The binder covered a mostly helical face of the RiboL-PSP-HEPN domain-containing protein from Mycolicibacter arupensis, where leucines and aromatic side chains lay beside several acidic ones. All structures and binding outcomes described here were computed, and none came from an assay.

Target sequence: MSPELLAHFARYLAVLISGYIEQSVKELIREYSRRQGDSRVQRLVGKHVERFRNIDNDKLKQMLDALDPAWWPMLEAAHADDLEALGSIATLRNNISHGGDSGVSLIVVKGYLERIENVVRWLVALLDPPPT

Starting 93-residue minibinder: MESIEKILIEKQRLVIRVLIEAFEEIINTDSDEEKKEFLDLIFPIAEKLSKLSKQFEDYKNSGNPPPEIYKVADELQEIIDELKELIEKRKKQ

Structure prediction before any mutation:
């Protein structure tokens, strides 16, 4: 497998991983607001999350802060190392002009996915907790 | 009973996991046919994720998930199953 093809596939995986967390957090926030029962609030929250594309840590923080500013410090305290992977994925996703020579191995991208899964799992527990 | 949101979150995760595993099996092949088969399987994934985004817009104006979102989940599962089959064929060589 050529280094150029491997680099392009790693970038493609970064796009998919970025979409996975972006779609997950948007859906979780939309569902959270829907459970509150006011359609005008639902529309406002929908417009809020719709604006965020190609998320990184700053954008994820902004999305959560709009609902509850206590949540980001909680996430950061629990998953600071995992959140570094979101920054790495955002960088890899955006690297169009630097093919092969910034090459990221498949093992590294697999590690990024594992760390992003931890963040999403935490967000699920926060925004859609099991019934008590 | 899992919500449709949790189902879709899990399906998106699984697609990526199985893609990585499939690529690990293909990385050392010289077969252009196997590479083409792999690429043909992954190409629709981006399109299905775009459809999922459109389903979410419909969602914000109703209290119920649109029926198309269940079809997208099924289509993602079909891609997962096909990728797993490719992985199994490779391992038997």
């Amino acid at each position: 497998m050529s280094p150029e093809l491997l680099a392009h596939f790693a970038r493609y995986l970064a796009v998919l991983i970025s979409g996975y967390i972006e779609q997950s957090v948007k859906e979780l926030i939309r569902e959270y607001s829907r459970r509150q029962g006011d359609s005008r609030v639902q529309r406002l929250v929908g417009k809020h999350v719709e604006r965020f594309r190609n998320i990184d840590n700053d954008k994820l923080k902004q999305m959560l802060d709009a609902l509850d500013p206590a949540w980001w410090p909680m996430l950061e305290a629990a998953h600071a190392d995992d959140l570094e992977a979101l920054g790495s994925i955002a960088t890899l996703r955006n690297n169009i002009s630097h093919g092969g020579d910034s090459g990221v191995s498949l093992i590294v991208v697999k590690g990024y996915l594992e760390r992003i899964e931890n963040v999403v799992r935490w967000l699920v527990a926060l925004l859609d907790p099991p019934p008590t | 009973m899992e919500s449709i949101e949790k189902i879709l979150i899990e399906k998106q995760r699984l697609v990526i996991r199985v893609l990585i595993e499939a690529f690990e099996e293909i990385i050392n092949t010289d077969s252009d046919e196997e590479k083409k088969e792999f690429l043909d399987l992954i190409f629709p994934i981006a399109e299905k994720l775009s459809k999922l985004s459109k389903q979410f817009e419909d969602y914000k104006n109703s209290g119920n998930p649109p029926p198309e979102i269940y079809k997208v989940a099924d289509e993602l599962q079909e891609i997962i199953d096909e990728l797993k089959e490719l992985i199994e064929k490779r391992k038997k060589q």

Each trial mutated the template, meaning the best design so far, and was compared with it.

## Trial 1: Position 23

Changing phenylalanine 23 to valine had a neutral predicted effect, and the template stayed. From the binder's first helix, the ring had reached target Met1, Leu6, Phe9 and Leu106. The smaller valine kept only Leu106, a loss this design apparently tolerated.

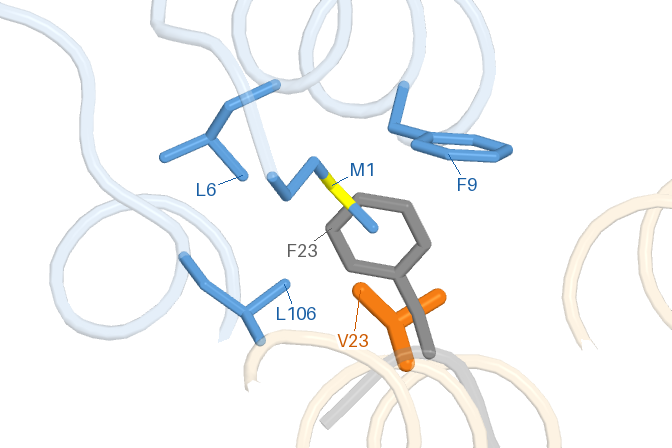
Phenylalanine 23 to valine, old side chain gray and new orange, with target Met1, Leu6, Phe9 and Leu106 in blue. Throughout, dashed lines are the polar contacts of just the one model drawn; a bond that most other predictions lack is treated as absent in the text.

## Trial 2: Positions 9, 24 and 45

Together, isoleucine 9 to phenylalanine, glutamate 24 to aspartate and isoleucine 45 to glutamine underperformed badly in silico and were discarded. Binder Phe9 met target Ser24 and Glu27 instead of Ser24 and Leu28. The shorter Asp24 kept the salt bridge to target Lys110 but lost Leu106, while Gln45 gave up a marginal contact. The binder shifted, perhaps to accommodate the ring, though no mutation was isolated.

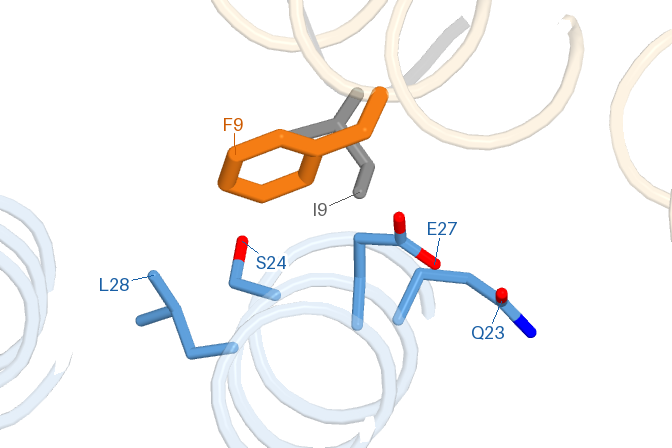
Isoleucine 9 to phenylalanine near target Ser24, Glu27 and Leu28, with the old binder laid onto the new pose.

## Trial 3: Position 20

Swapping isoleucine 20 for leucine left the design level by the score, so the template stood. Leucine still lay against target Leu13 and Lys110, although it lost Leu106. Either hydrophobic shape seemed adequate here.

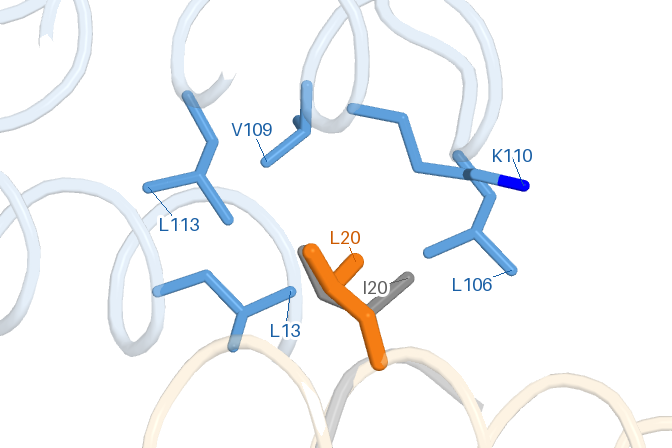
Isoleucine 20 to leucine near target Leu13, Leu106 and Lys110.

## Trial 4: Positions 6, 17 and 52

The predicted effect of lysine 6 to serine, arginine 17 to lysine and leucine 52 to phenylalanine was negative, and all were dropped. Binder Lys6 had rested on target Val124 and formed a salt bridge and backbone hydrogen bond with Asp128. The short serine held none of these. Binder Lys17 kept the bridge to target Glu117 but not Glu114, and position 52 had no lasting contact either way. The lost reach was a plausible, unproven cause.

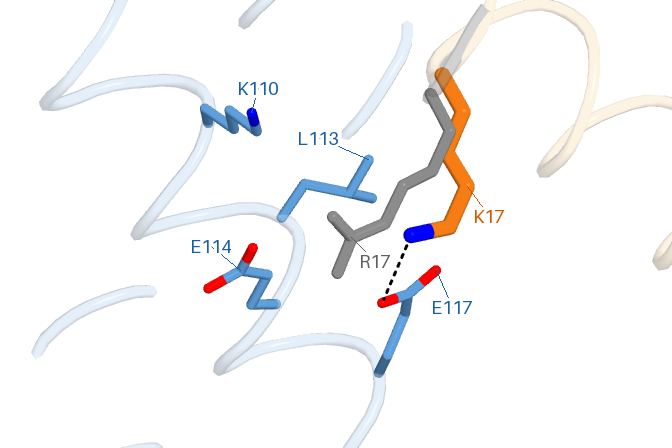
Arginine 17 to lysine near target Leu113, Glu114 and Glu117.

## Trial 5: Position 13

Mutating arginine 13 to asparagine made no appreciable difference in silico and was not adopted. Asparagine stayed against target Tyr20 and replaced the Glu117 salt bridge with a hydrogen bond, suggesting that a neutral polar partner sufficed. Binder Lys6 also lost contacts with target Val124 and Asp128, without an evident net cost.

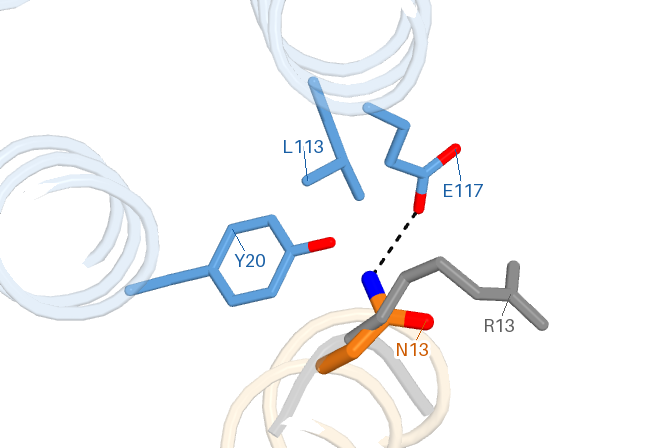
Arginine 13 to asparagine near target Tyr20 and Glu117.

## Trial 6: Position 67

With proline 67 changed to glutamate, the design outperformed the template in silico and replaced it. Neither residue, in the binder's third helix, made steady contact with the target. Elsewhere, binder Glu5 left the like-charged target Glu27, and binder Arg17 lost its bridge to Glu114. These mixed, distant changes did not explain the gain.

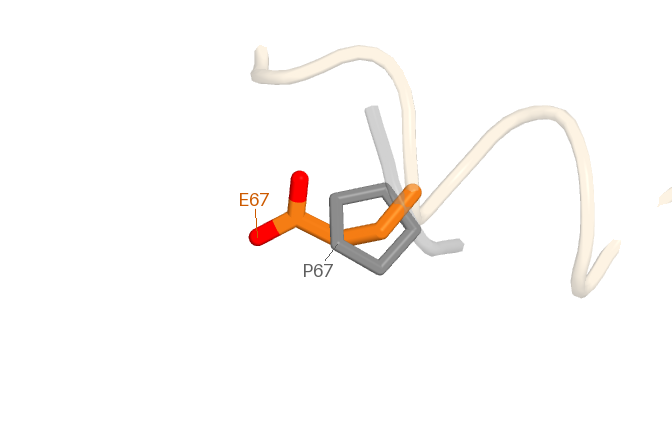
Proline 67 to glutamate, with no target residue close enough to draw.

## Trial 7: Positions 6, 8 and 12

Combining lysine 6 to glutamine, leucine 8 to tyrosine and glutamine 12 to glutamate proved superior by the score, and all three entered the template. Binder Gln6 preserved the packing on target Val124 and Asp128 and the backbone hydrogen bond, with another hydrogen bond replacing the salt bridge. Tyr8 reached target Gln23, which leucine had not held. Glu12 settled against target Tyr20, which glutamine had only grazed. Broader coverage of this target helix may have helped, but the credit belonged to the group.

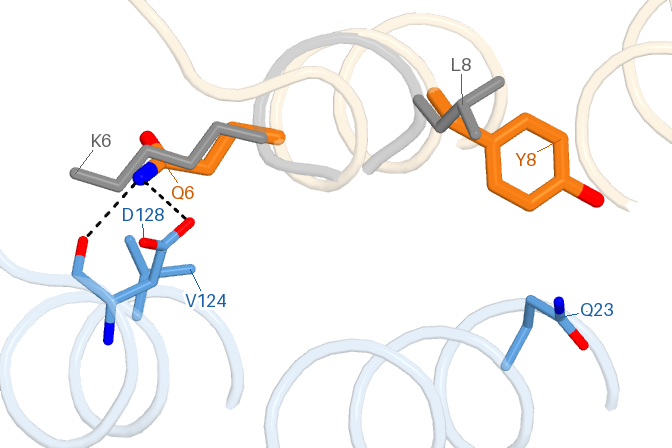
Lysine 6 to glutamine and leucine 8 to tyrosine, with target Gln23, Val124 and Asp128.

## Trial 8: Position 61

Asparagine 61 to lysine had a negative predicted effect and was set aside. Neither side chain engaged the target steadily from the second helix, so the added charge found no partner. Binder Ser3 lost its hydrogen bond to target Asp128, and binder Gln6 left Val124. Any link to the mutation was indirect.

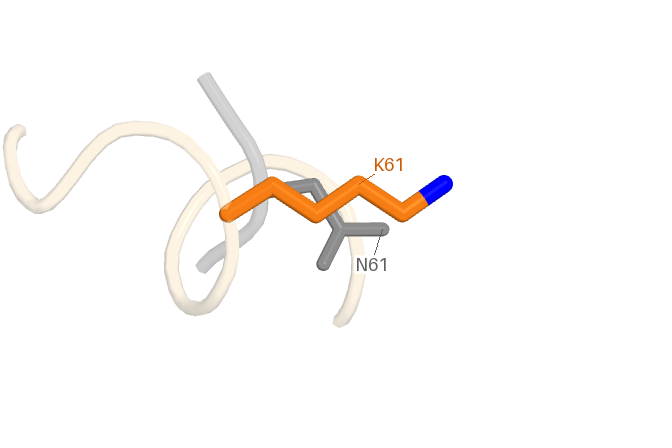
Asparagine 61 to lysine, with the old binder laid onto the new pose and no target residue close enough to draw.

## Trial 9: Position 57

Replacing glutamate 57 with leucine outperformed the template in silico, and the mutation was carried forward. The glutamate, on the second helix, had sat near the like-charged target Glu27. Leucine instead packed against Gln23 and Glu27, probably exchanging repulsion for contact with their nonpolar stems. Binder Tyr8 also gained target Glu27, while binder Ile27 and Leu39 picked up target Leu6 and Phe9, respectively.

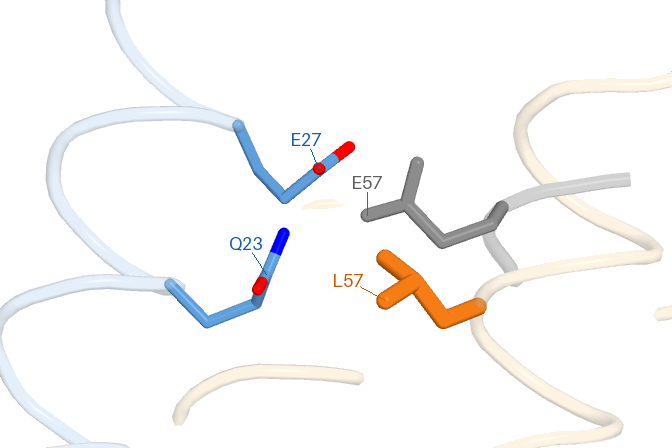
Glutamate 57 to leucine beside target Gln23 and Glu27, with the old binder laid onto the new pose.

## Trial 10: Position 23 again

On this template, phenylalanine 23 to valine was inferior by the score and was rejected. The ring now lay against target Phe9, Tyr12 and Leu13, whereas valine touched Phe9 and Leu106. Binder Ile26 and Ile27 also lost target Phe9. The ring had apparently become part of a hydrophobic cluster that depended on it, which would explain why the first trial differed.

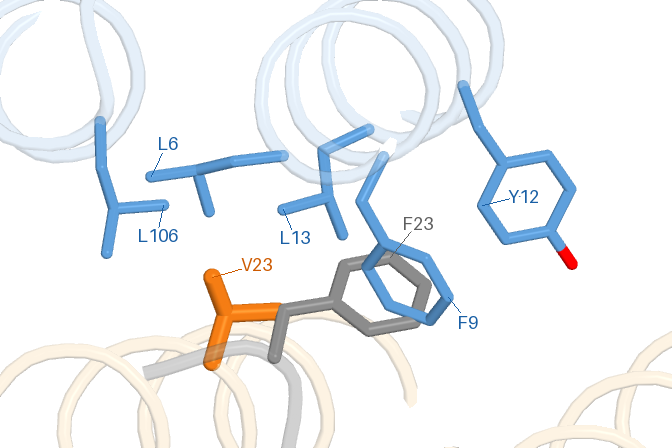
Phenylalanine 23 to valine among target Phe9, Tyr12, Leu13 and Leu106.

## Trial 11: Position 46

Alanine 46 to lysine underperformed in silico, leaving the template unchanged. Both residues only brushed target Tyr12. Meanwhile, binder Gln6, Leu39 and Leu57 lost their packing on target Asp128, Phe9 and Gln23, respectively. The long, charged side chain may have disturbed how the second helix sat.

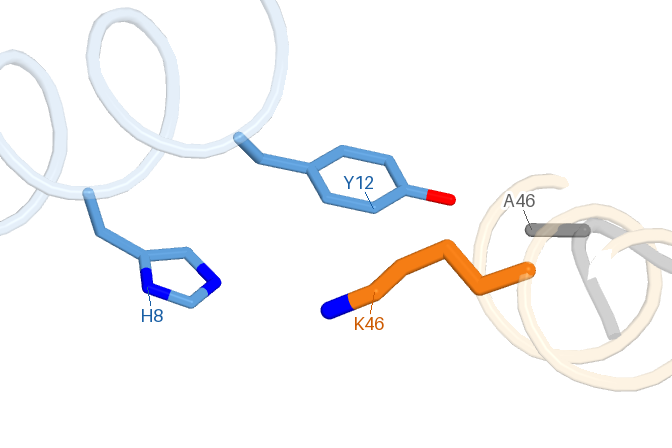
Alanine 46 to lysine near target His8 and Tyr12.

## Trial 12: Position 30

The predicted effect of aspartate 30 to lysine was neutral, and it was not kept. This binder loop position had no stable target contact with either charge, consistent with its indifference to the reversal.

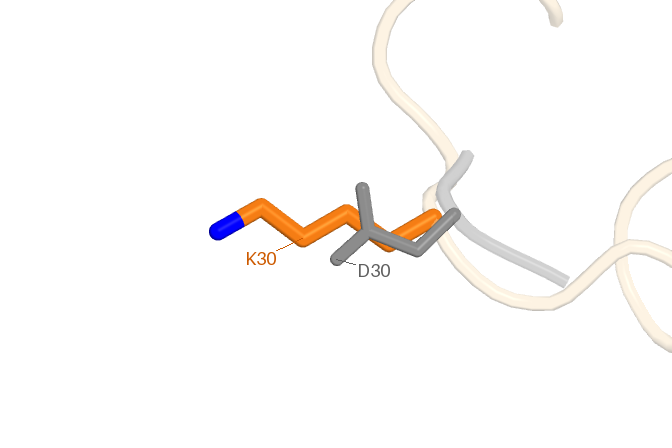
Aspartate 30 to lysine, with no target residue close enough to draw.

## Trial 13: Position 26

Changing isoleucine 26 to leucine gave a design inferior by the score, so isoleucine remained. The contact moved from target Phe9 to Met1. Farther away, binder Leu57 lost target Gln23 and Glu27, although the second helix gained contacts with target Tyr12 and Leu16. Side-chain branching seemed to matter here even at equal size.

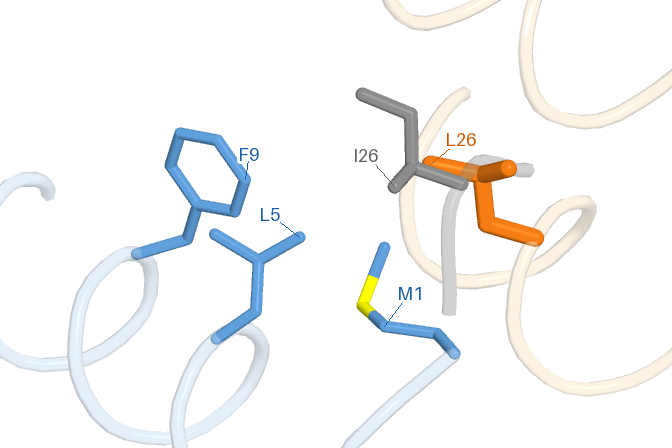
Isoleucine 26 to leucine near target Met1, Leu5 and Phe9.

## Trial 14: Positions 28, 46 and 50

Asparagine 28 to lysine, alanine 46 to lysine and serine 50 to histidine together had a negative predicted effect and were dropped. None formed a firm target contact. Binder Gln6, Leu39 and Leu57 lost the same packing as with Lys46 alone, suggesting that this mutation could account for the result.

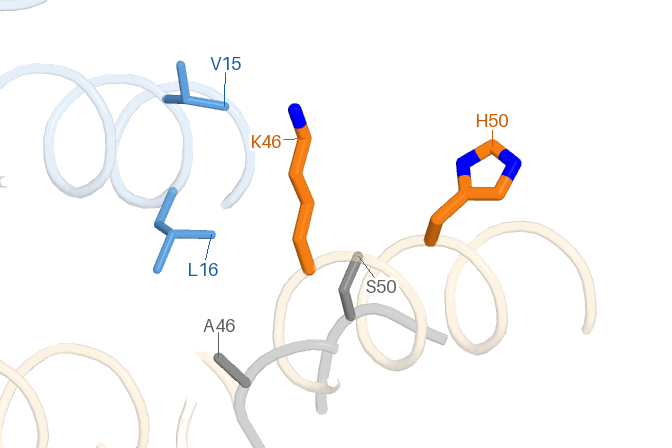
Alanine 46 to lysine and serine 50 to histidine near target Val15 and Leu16, with the old binder laid onto the new pose.

## Trial 15: Position 12

Reversing the charge with glutamate 12 to lysine underperformed in silico, and glutamate was retained. It had packed against target Tyr20, whereas lysine merely skimmed Tyr20 and Gln23. Binder Arg17 and Lys60 gained salt bridges to target Glu114 and Glu31, but these apparently did not offset the lost packing here and at target Phe9 and Asp128.

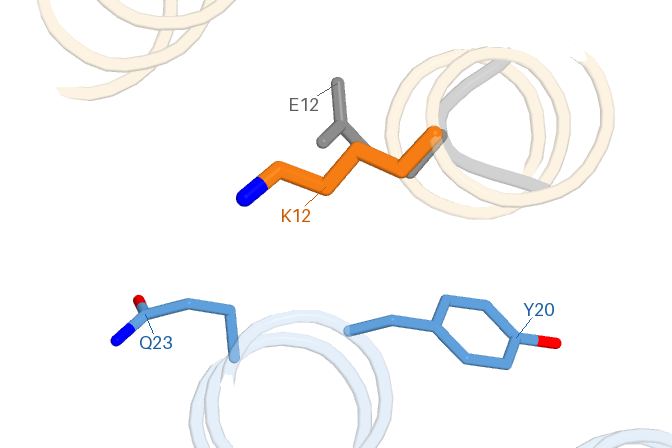
Glutamate 12 to lysine near target Tyr20 and Gln23.

## Trial 16: Positions 9, 23 and 61

The combination of isoleucine 9 to phenylalanine, phenylalanine 23 to methionine and asparagine 61 to glutamate was far inferior by the score and was discarded. Binder Phe9 traded target Leu28 for Gln23 and Glu27, and Met23 lost target Tyr12 and Leu13. Binder Asn61 had by now acquired a hydrogen bond to target Glu27, which Glu61 exchanged for an unfavorable approach to Glu50. The binder shifted, as in the earlier trial with phenylalanine here, making that ring a suspect without isolating it.

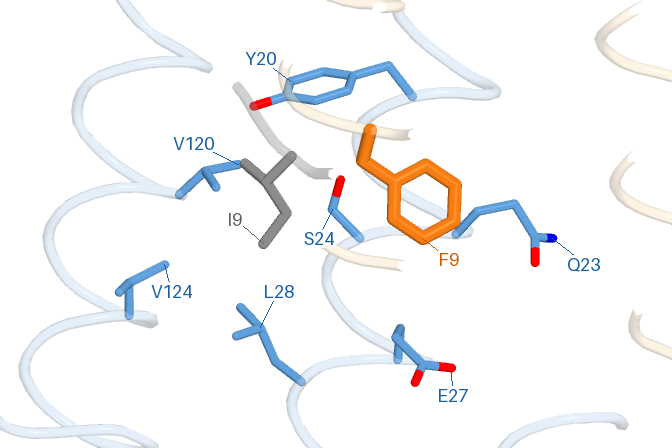
Isoleucine 9 to phenylalanine near target Tyr20, Gln23, Ser24, Glu27 and Leu28.

## The resulting design

The best design came from trial 9 and carried Gln6, Tyr8, Glu12, Leu57 and Glu67. It far outperformed the start in silico, with a confidently predicted interface.

Final sequence: MESIEQIYIEKERLVIRVLIEAFEEIINTDSDEEKKEFLDLIFPIAEKLSKLSKQFLDYKNSGNPPEEIYKVADELQEIIDELKELIEKRKKQ

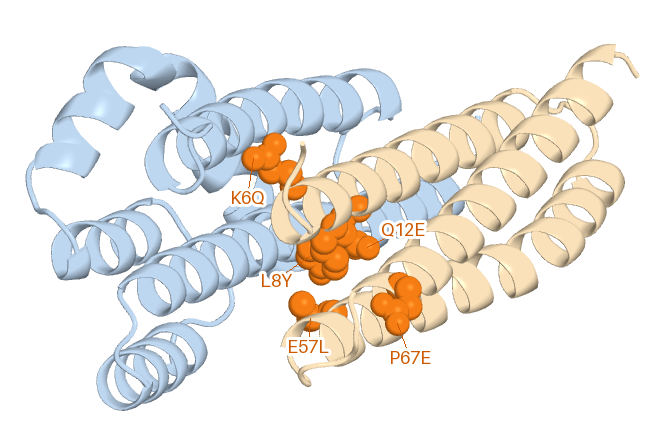
The final complex, target pale blue and binder pale orange, with side chains that differ from the start as orange spheres.

The predictions favored a hydrophobic stripe along the binder's first helix: Ile9 against target Tyr20, Ser24 and Leu28, the unvaried Ile16 against Leu16, Ile17, Tyr20 and Leu113, and isoleucine or leucine at 20 against Leu13. Binder Phe23, Ile26, Ile27 and Leu39 gathered around target Phe9, where the ring at 23 and the isoleucine at 26 were preferred in the improved template.

At the edges, they favored a long hydrogen-bonding side chain at binder position 6 for target Asp128, glutamate over lysine at 12, and a polar or basic residue at 13 for target Glu117. Near target Gln23 and Glu27, they favored leucine over glutamate at 57, accompanied by binder Tyr8, Lys60 and Asn61. Glutamate at 67 helped for reasons the contacts left open. They disfavored lysine at 46 or 61 and, less certainly, a bulky ring at 9. Despite the target's acidic surface, no added lysine improved predicted binding.